Designing a nanobody against an Actinomycetes STAS domain protein

The target is a STAS domain-containing protein from Actinomycetes, and the sequence shown may be just one domain of it. The binding site is mostly helical, with hydrophobic and aromatic side chains alongside several arginines.

Target sequence: MPLFRHHRRRSGPVPSSGREVVRLRGDLDARTVGRTGRHLLRMIEKGPDVLEVDLTELRHLSPVGCAAFFTAVRAARVRGTRLIITHPSDQARTAMRQIGLTYALTRWETGTR

Starting nanobody: EVQLVESGGGVVQPGRSLRLSCAASGFSFSRFLMHWVRQAPGKGLEWIGNINPGGVLNYNPSLKSLVTISRDDSTNTLYLQMNSLRAEDTAIYYCARFPAEDEPPDDEELRPYWGKGTLVTVSS

The predicted pose of the binder on its target:
Amino acid sequence: MPLFRHHRRRSGPVPSSGREVVRLRGDLDARTVGRTGRHLLRMIEKGPDVLEVDLTELRHLSPVGCAAFFTAVRAARVRGTRLIITHPSDQARTAMRQIGLTYALTRWETGTR
Amino acid sequence: EVQLVESGGGVVQPGRSLRLSCAASGFSFSRFLMHWVRQAPGKGLEWIGNINPGGVLNYNPSLKSLVTISRDDSTNTLYLQMNSLRAEDTAIYYCARFPAEDEPPDDEELRPYWGKGTLVTVSS
Repeated sequence: MPLFRHHRRRSGPVPSSGREVVRLRGDLDARTVGRTGRHLLRMIEKGPDVLEVDLTELRHLSPVGCAAFFTAVRAARVRGTRLIITHPSDQARTAMRQIGLTYALTRWETGTR
Repeated sequence: EVQLVESGGGVVQPGRSLRLSCAASGFSFSRFLMHWVRQAPGKGLEWIGNINPGGVLNYNPSLKSLVTISRDDSTNTLYLQMNSLRAEDTAIYYCARFPAEDEPPDDEELRPYWGKGTLVTVSS
């Protein structure tokens, strides 16, 4: 295969097909944790490189509700998906800290840990 | 290697009590936040509660009157006591290790670890 003089340039960050975004709304608590967990699992099963869980529109996160992220954590490990949480309110950060999710959710990456 | 092994599950009659154990090895158990979670057939994961390195307990409010979490750092064991069991308490029960928020974890400590679970069946 002949080599051309100009090099292929990187087009930038990972394409959108390698990144999935789930925007949570309303409350994540005992009433909603089951369906939210199943939703996150389905998104991870698509095999994205990154799953972002956007909390911008989430009104309330209880410690019970954080169990939805346990489902996601387990599945993401198996799939090699980086799971990240974005835009948590102060209230949500407190619940996440109480459950010990802050470090785990922001640091999981495939192949390097 | 990190291991979490749940035991104490089985078939029990409604109204009975049951104590589950989670034997931990391969890490400094006393430094970690430990959780109990369960998954009933056809349902998502339900958080039961946790206990931090200082012994501070947090419970799912809907289960608080039925369960007690404790830890024994000298034997690296986490416990779940369940009372007045009902058919809806039928589930696989898991323990989980997560890093505590009060000190920065190293890379290996960032990894969440899950037991394989122990099945509790509450049936007449």

Residues are numbered sequentially along each chain, without an antibody numbering scheme. At the start, the binder's framework meets the target around V64, F70, R74 and I99, while its CDR3 loop reaches target residues including R97, Y103 and R107.

All structures here are computed, and every effect on binding reflects how a structure prediction model rates the interface, with nothing measured. Each variant is made from the baseline, the best design so far, and its mutations are carried forward only if it scores above that baseline.

1. Binder S28 sits in CDR1 and makes no consistent contact with the target. What does S28T do? Prediction: The variant scores far above the starting design and becomes the baseline. T28 has no consistent contact either. Threonine keeps the hydroxyl and adds a methyl group, which might influence the loop's shape, but the contacts do not explain the gain.

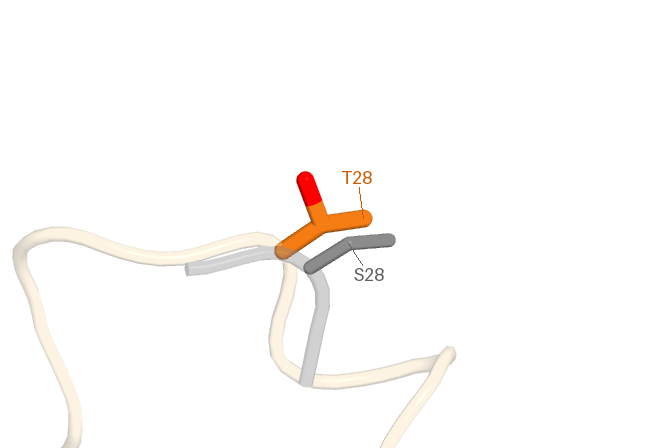
S28T, with the old side chain in gray and the new in orange; target residues, blue in close-ups, are too distant to appear here. Each close-up shows one of several predicted models, with close polar atoms joined by dashes; the text follows the consensus of the predictions, so the two can differ.

2. In CDR3, binder A100 also lacks a steady partner on the target. How does A100P fare? Prediction: It is computed to be strongly unfavorable. The new proline finds no partner, and binder P104 loses its packing against target Y103. Proline restricts the backbone, so it may bend a nearby stretch of the loop out of position.

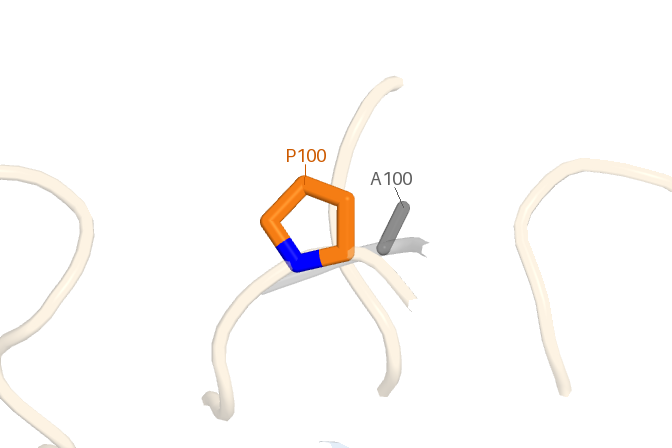
A100P, with no target residue near enough to draw.

3. In the baseline's CDR3, E101 lies against target G100, T102 and Y103 and hydrogen-bonds to the backbone and side chain of T102. Binder E103 only grazes target Y103. What follows from E101I + E103W? Prediction: By the model, this variant is much less likely to bind. It has no reliable placement on the target. Isoleucine cannot make glutamate's side-chain hydrogen bonds, a plausible cause, though the bulky tryptophan could also contribute.

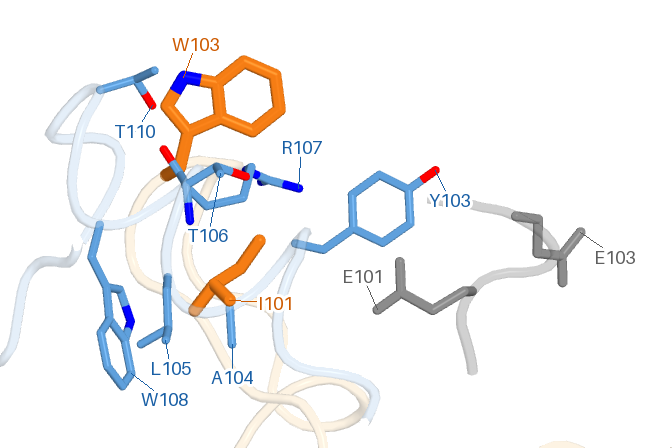
E101I + E103W laid onto the baseline's pose, with target residues including Y103, R107 and W108.

4. Binder A100 has no steady contact, and binder E103 just brushes target Y103. How does A100S + E103R compare with the baseline? Prediction: It scores far below. Both new residues touch target Y103 only lightly, and binder R111 stops packing against target R77. Turning an acid into a base may suit this arginine-rich site poorly, but that effect cannot be separated from the serine's.

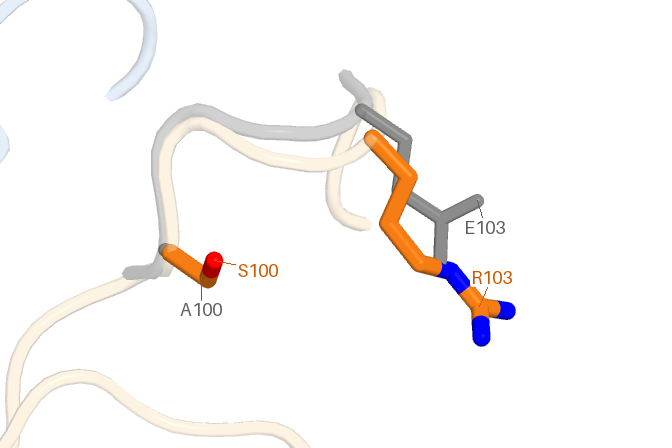
A100S + E103R, with the old binder laid onto the new pose and no target residue in range.

5. Binder E101 hydrogen-bonds to target T102, and D107, further along CDR3, forms a salt bridge with target R107. What is the effect of E101V + D107W? Prediction: Binding is predicted to be much weaker. The model cannot settle on a bound arrangement. Both mutations replace a carboxylate that has a polar partner with a hydrophobic group, so either could be responsible.

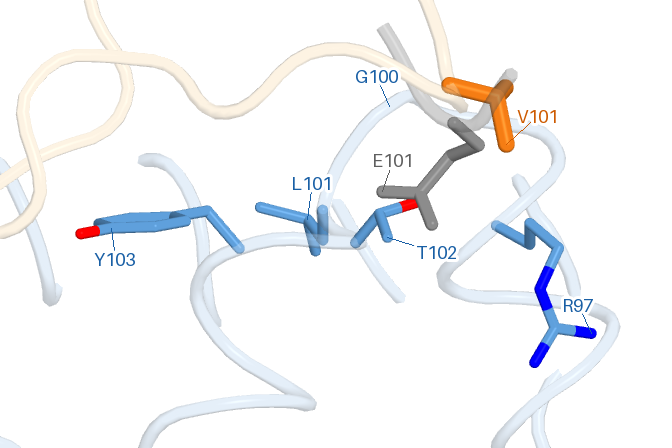
E101V, with target R97, G100, L101, T102 and Y103.

6. E101M + D107L puts unbranched methionine and aliphatic leucine at those same binder positions, the partners of target T102 and R107. Where does it rank? Prediction: Far below the baseline. The binder's position is again uncertain. A different pair of shapes gives the same result, which suggests that the missing charges or hydrogen bonds matter more than the shape of the replacements.

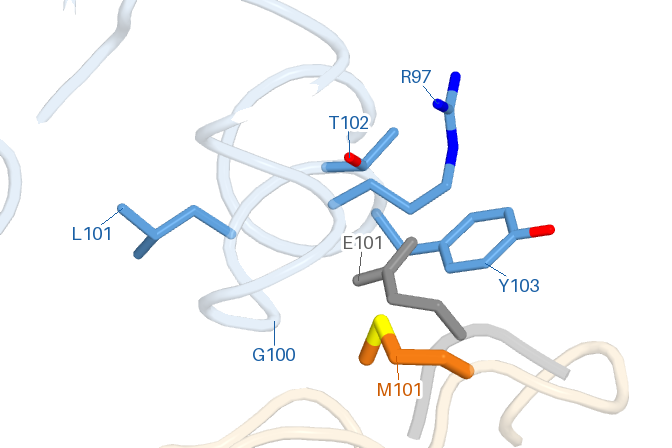
E101M laid onto the baseline's pose, beside target R97 and G100 through Y103.

7. Binder P104, in CDR3, rests against target Y103. What happens with P104L? Prediction: The mutation is computed to be highly unfavorable, and no dependable complex emerges. Leucine could in principle pack against a tyrosine ring, so proline probably supplies something beyond hydrophobicity, such as a compact shape or a fixed backbone turn.

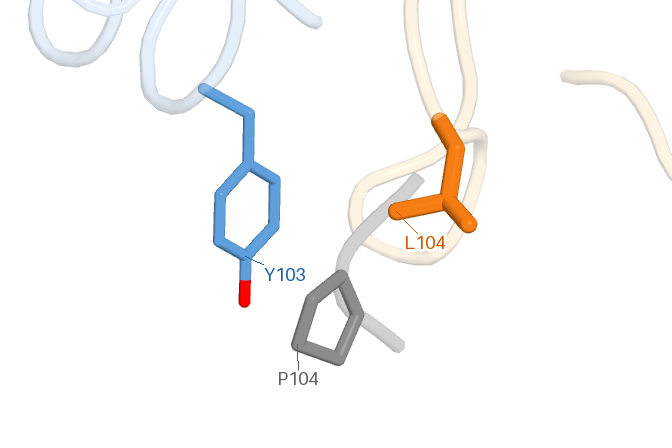
P104L laid onto the baseline's pose, next to target Y103.

8. E101R keeps a long, charged side chain where the binder meets target G100, T102 and Y103, but reverses its sign. How does it score? Prediction: It falls far below the baseline, with no trustworthy placement. This single mutation shows that binder position 101 matters in itself. Arginine probably cannot accept the hydrogen bonds that glutamate does, and nearby target R97 may repel it.

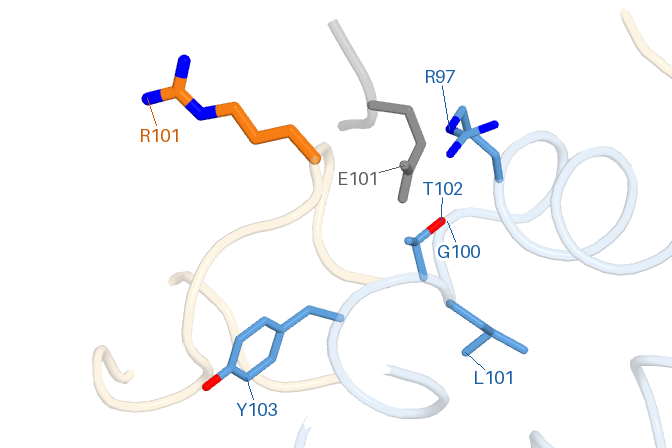
E101R, with target R97 and G100 through Y103.

9. In CDR3, P99 grazes target G100, while P105 packs against target Y103 and hydrogen-bonds through its backbone to target R107. What does P99L + P105G do? Prediction: The variant is predicted to bind much more weakly. Binder L99 still only grazes target G100, and binder G105 keeps no steady contact, although binder L110 gains packing with target W108. Removing both prolines may leave the loop too flexible.

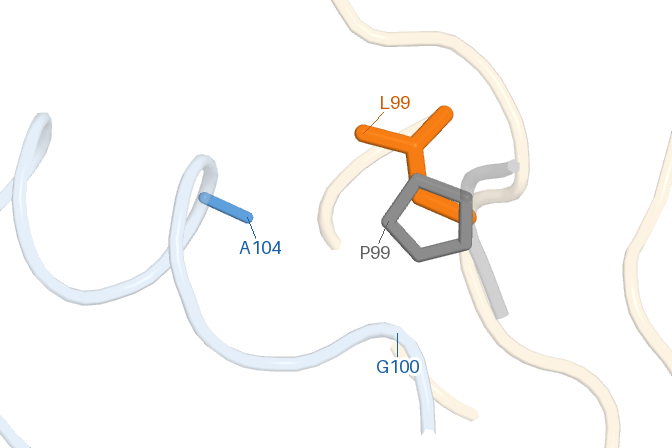
P99L, with target G100 and A104.

10. Binder E101 and P104 both lie against target Y103, and the glutamate also bonds to target T102. What comes of E101F + P104T? Prediction: The model finds binding far less likely and gives no clear docked position. Any aromatic packing that phenylalanine could offer apparently fails to offset the loss of the glutamate, the proline or both.

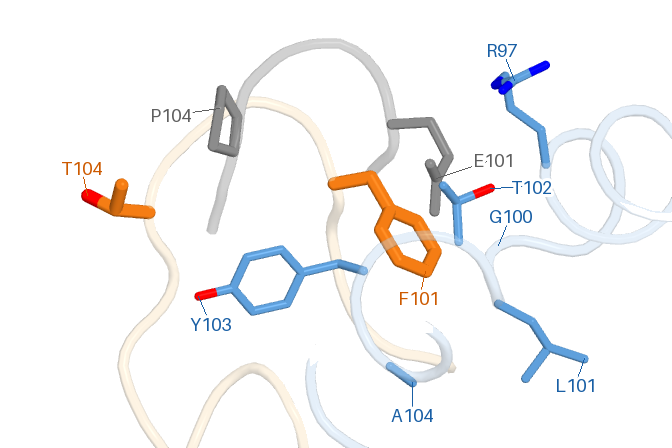
E101F + P104T, with target R97 and G100 through A104.

11. Binder R111, late in CDR3, packs against target R77, which carries the same charge. How does R111Q fare? Prediction: It scores above the baseline and is carried forward with S28T. Q111 keeps the packing and adds a hydrogen bond to target R77. A neutral amide probably helps by replacing repulsion with a polar attraction. The gain comes even though binder H35 and Y94 lose their packing with target F70 and R74, respectively.

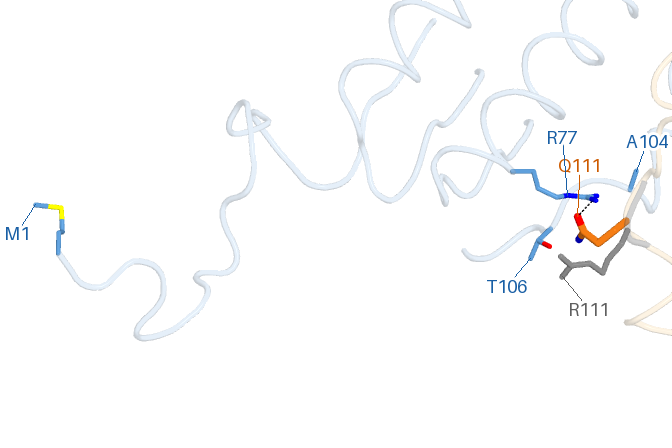
R111Q, with target M1, R77, A104 and T106.

12. In the new baseline, binder P99 sits against target Y103 and A104. What is the effect of P99N? Prediction: It is computed to be very unfavorable. N99 merely brushes target G100, and binder Q111 loses its hydrogen bond to target R77. Proline's ring may both supply packing and hold the rest of CDR3 in register.

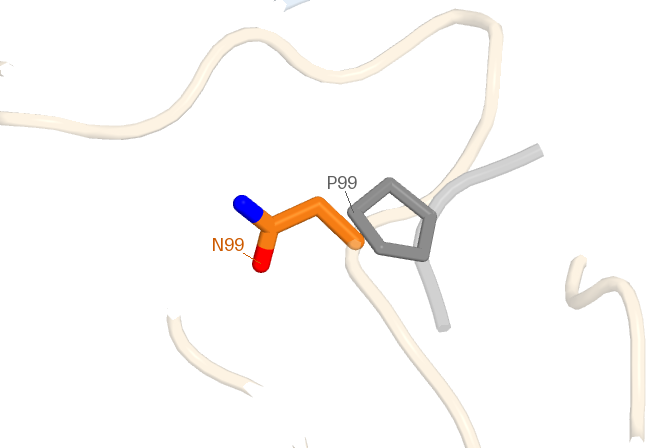
P99N, with the old binder laid onto the new pose and no target residue close enough to show.

13. Binder F98, in CDR3, contacts target F70 and G100, and binder E101 now lies against target R97. How does F98V + E101T compare? Prediction: It scores far below the baseline. V98 keeps the same partners, while T101 only skims target Y103. Binder H35 regains target F70, but binder Q111 loses its bond to target R77. The smaller hydrophobic side chain, the missing negative charge or both may account for the drop.

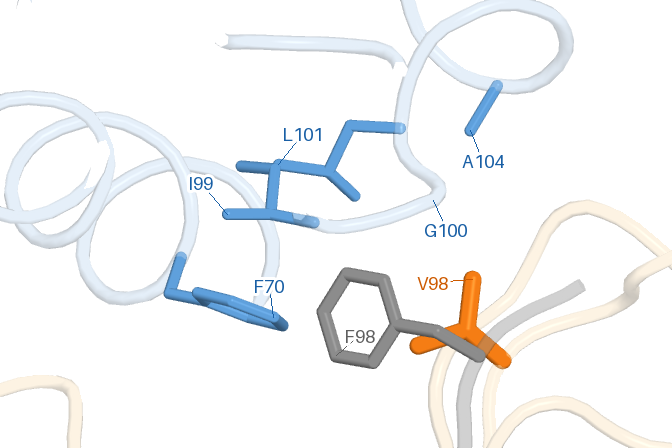
F98V, with target F70, I99, G100, L101 and A104.

14. What does E101I do alone, with the binder's glutamate packed against target R97? Prediction: Much weaker binding is predicted, and the model cannot place the nanobody with confidence. Since isoleucine and arginine each fail as single replacements, the acidic group is the likely requirement, perhaps because it complements this positively charged part of the target.

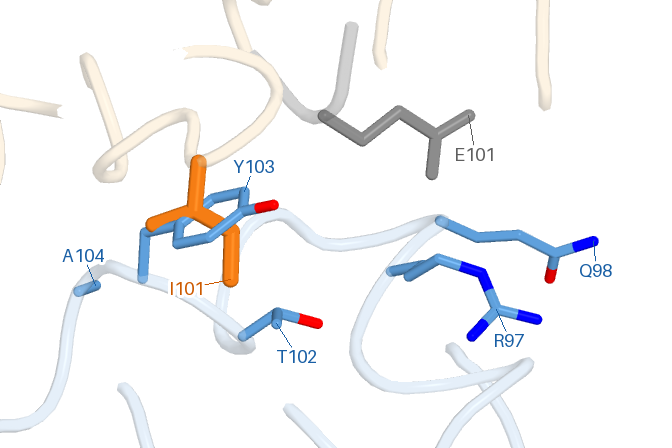
E101I laid onto the baseline's pose, with target R97, Q98, T102, Y103 and A104.

15. P99L alone keeps a nonpolar binder residue where proline meets target Y103 and A104. Where does it score? Prediction: Far below the baseline. L99 retains only target Y103, and binder F98 picks up target L101, but binder Q111 loses both its packing and its hydrogen bond with target R77. Polar and nonpolar replacements disturb the same bond, pointing to a role for proline in shaping the loop.

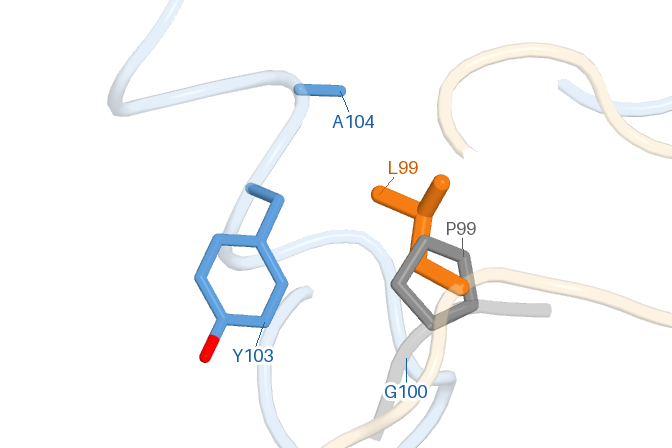
P99L, with target G100, Y103 and A104.

16. Binder F98 lies against target F70 and G100. What happens with F98V by itself? Prediction: The variant is much less likely to bind, by the model. V98 touches the same residues, and binder H35 and P61 gain contact with target F70 and V64, respectively, so the list of partners does not explain the loss. Valine may simply fill the space beside target F70 less fully than an aromatic ring.

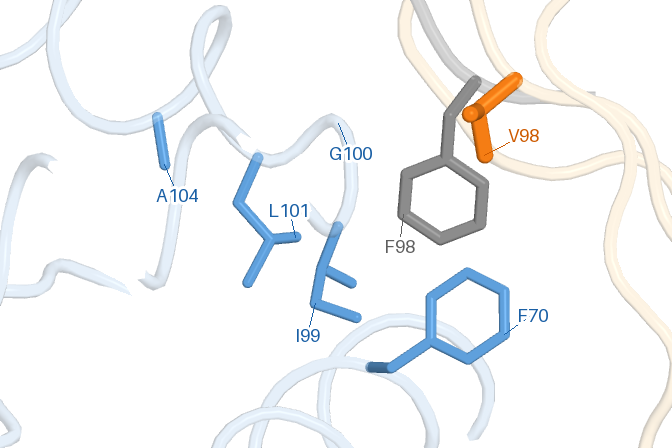
F98V, beside target F70, I99, G100, L101 and A104.

17. In CDR3, D106 has no steady partner, and L110 packs against target Y103. What follows from D106I + L110N? Prediction: The variant is predicted to bind more tightly and becomes the baseline. Neither new residue contacts the target consistently, but binder H35 regains its packing with target F70. The loop may settle differently, although the contacts give no clear cause and neither mutation can take the credit alone.

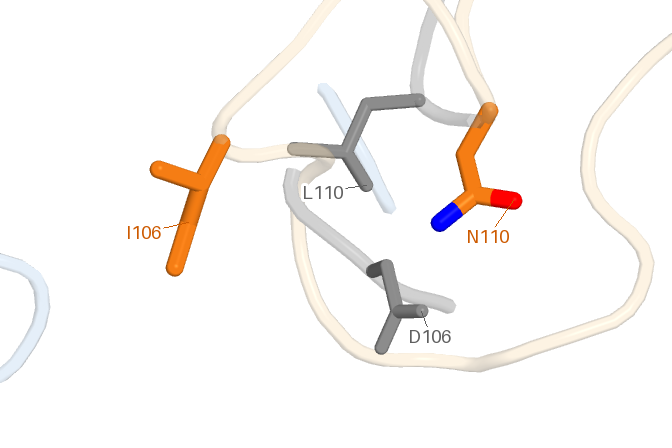
D106I + L110N, with the old binder laid onto the new pose and no target residue near enough to draw.

18. Binder F98 now meets target F70, G100 and Y103, while P112, near the end of CDR3, meets target V73 and Y103. How does F98V + P112A fare? Prediction: The pair is computed to be strongly unfavorable, leaving no reliable bound structure. Both mutations trim nonpolar surface facing target Y103. F98V is already costly alone in variant 16, so the part played by P112A remains unknown.

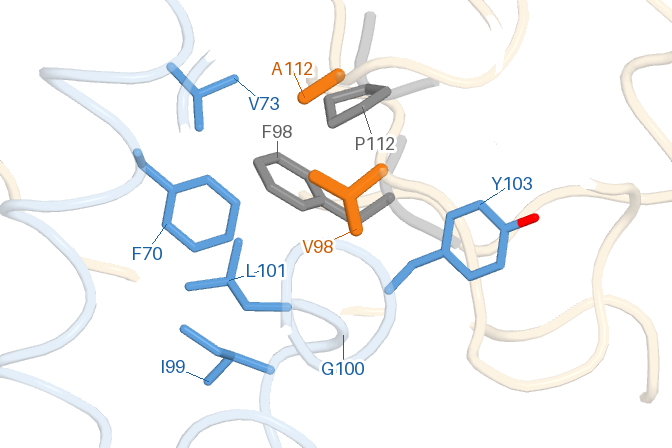
F98V + P112A, with target F70, V73, I99, G100, L101 and Y103.

19. F98I places a side chain somewhat larger than valine where the binder meets target F70, G100 and Y103. How does it score? Prediction: It lands far below the baseline, and its placement is uncertain. Valine and isoleucine are both hydrophobic, so the position appears to need more than that, probably the reach and flat face of phenylalanine.

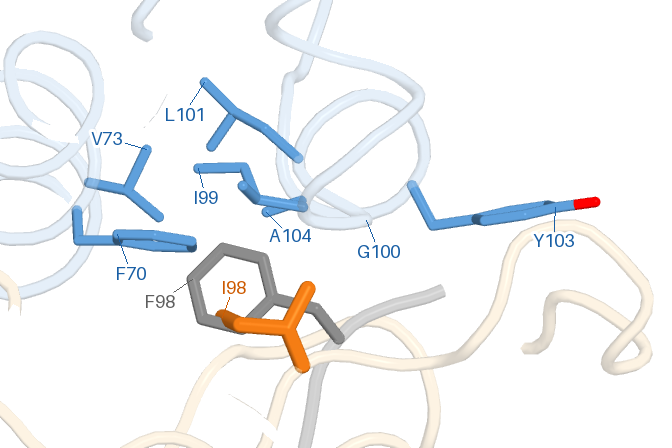
F98I, with target F70, V73, I99, G100, L101, Y103 and A104.

The best design is variant 17, which carries S28T + D106I + L110N + R111Q. It scores far above the start, and its interface is predicted with confidence.

Final sequence: EVQLVESGGGVVQPGRSLRLSCAASGFTFSRFLMHWVRQAPGKGLEWIGNINPGGVLNYNPSLKSLVTISRDDSTNTLYLQMNSLRAEDTAIYYCARFPAEDEPPIDEENQPYWGKGTLVTVSS

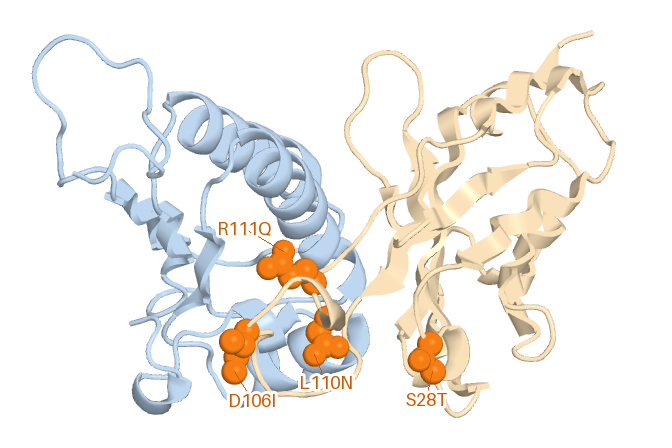
The whole final complex, with the target in pale blue, the binder in pale orange and the mutated side chains as orange spheres.

The predictions favor a binder that covers target F70 with hydrophobic and aromatic side chains, here H35, V37, L45, W47, F98 and W114. Binder H35 and N50 also hydrogen-bond to the backbone of target I99 and Q98, respectively. Of these positions only 98 is varied, and it prefers phenylalanine to smaller branched residues. Target Y103 is a second hub, met by binder F98, P99, P104 and P112, and single mutations support keeping the prolines at 99 and 104.

Around this core, the model favors acidic or neutral polar partners for the target's arginines. In the final design, binder D102 forms a salt bridge with target R97, while binder E108 and Q111 engage target R77. Glutamate is preferred at binder position 101 in every comparison made, although it is not among the final contacts. Binder T28 and the pair I106 and N110 are also favored, for reasons that direct contacts do not reveal. The predictions argue against adding positive charge to CDR3, replacing binder E101 with a hydrophobic residue, shrinking F98, removing P99 or P104, or introducing a proline at binder position 100.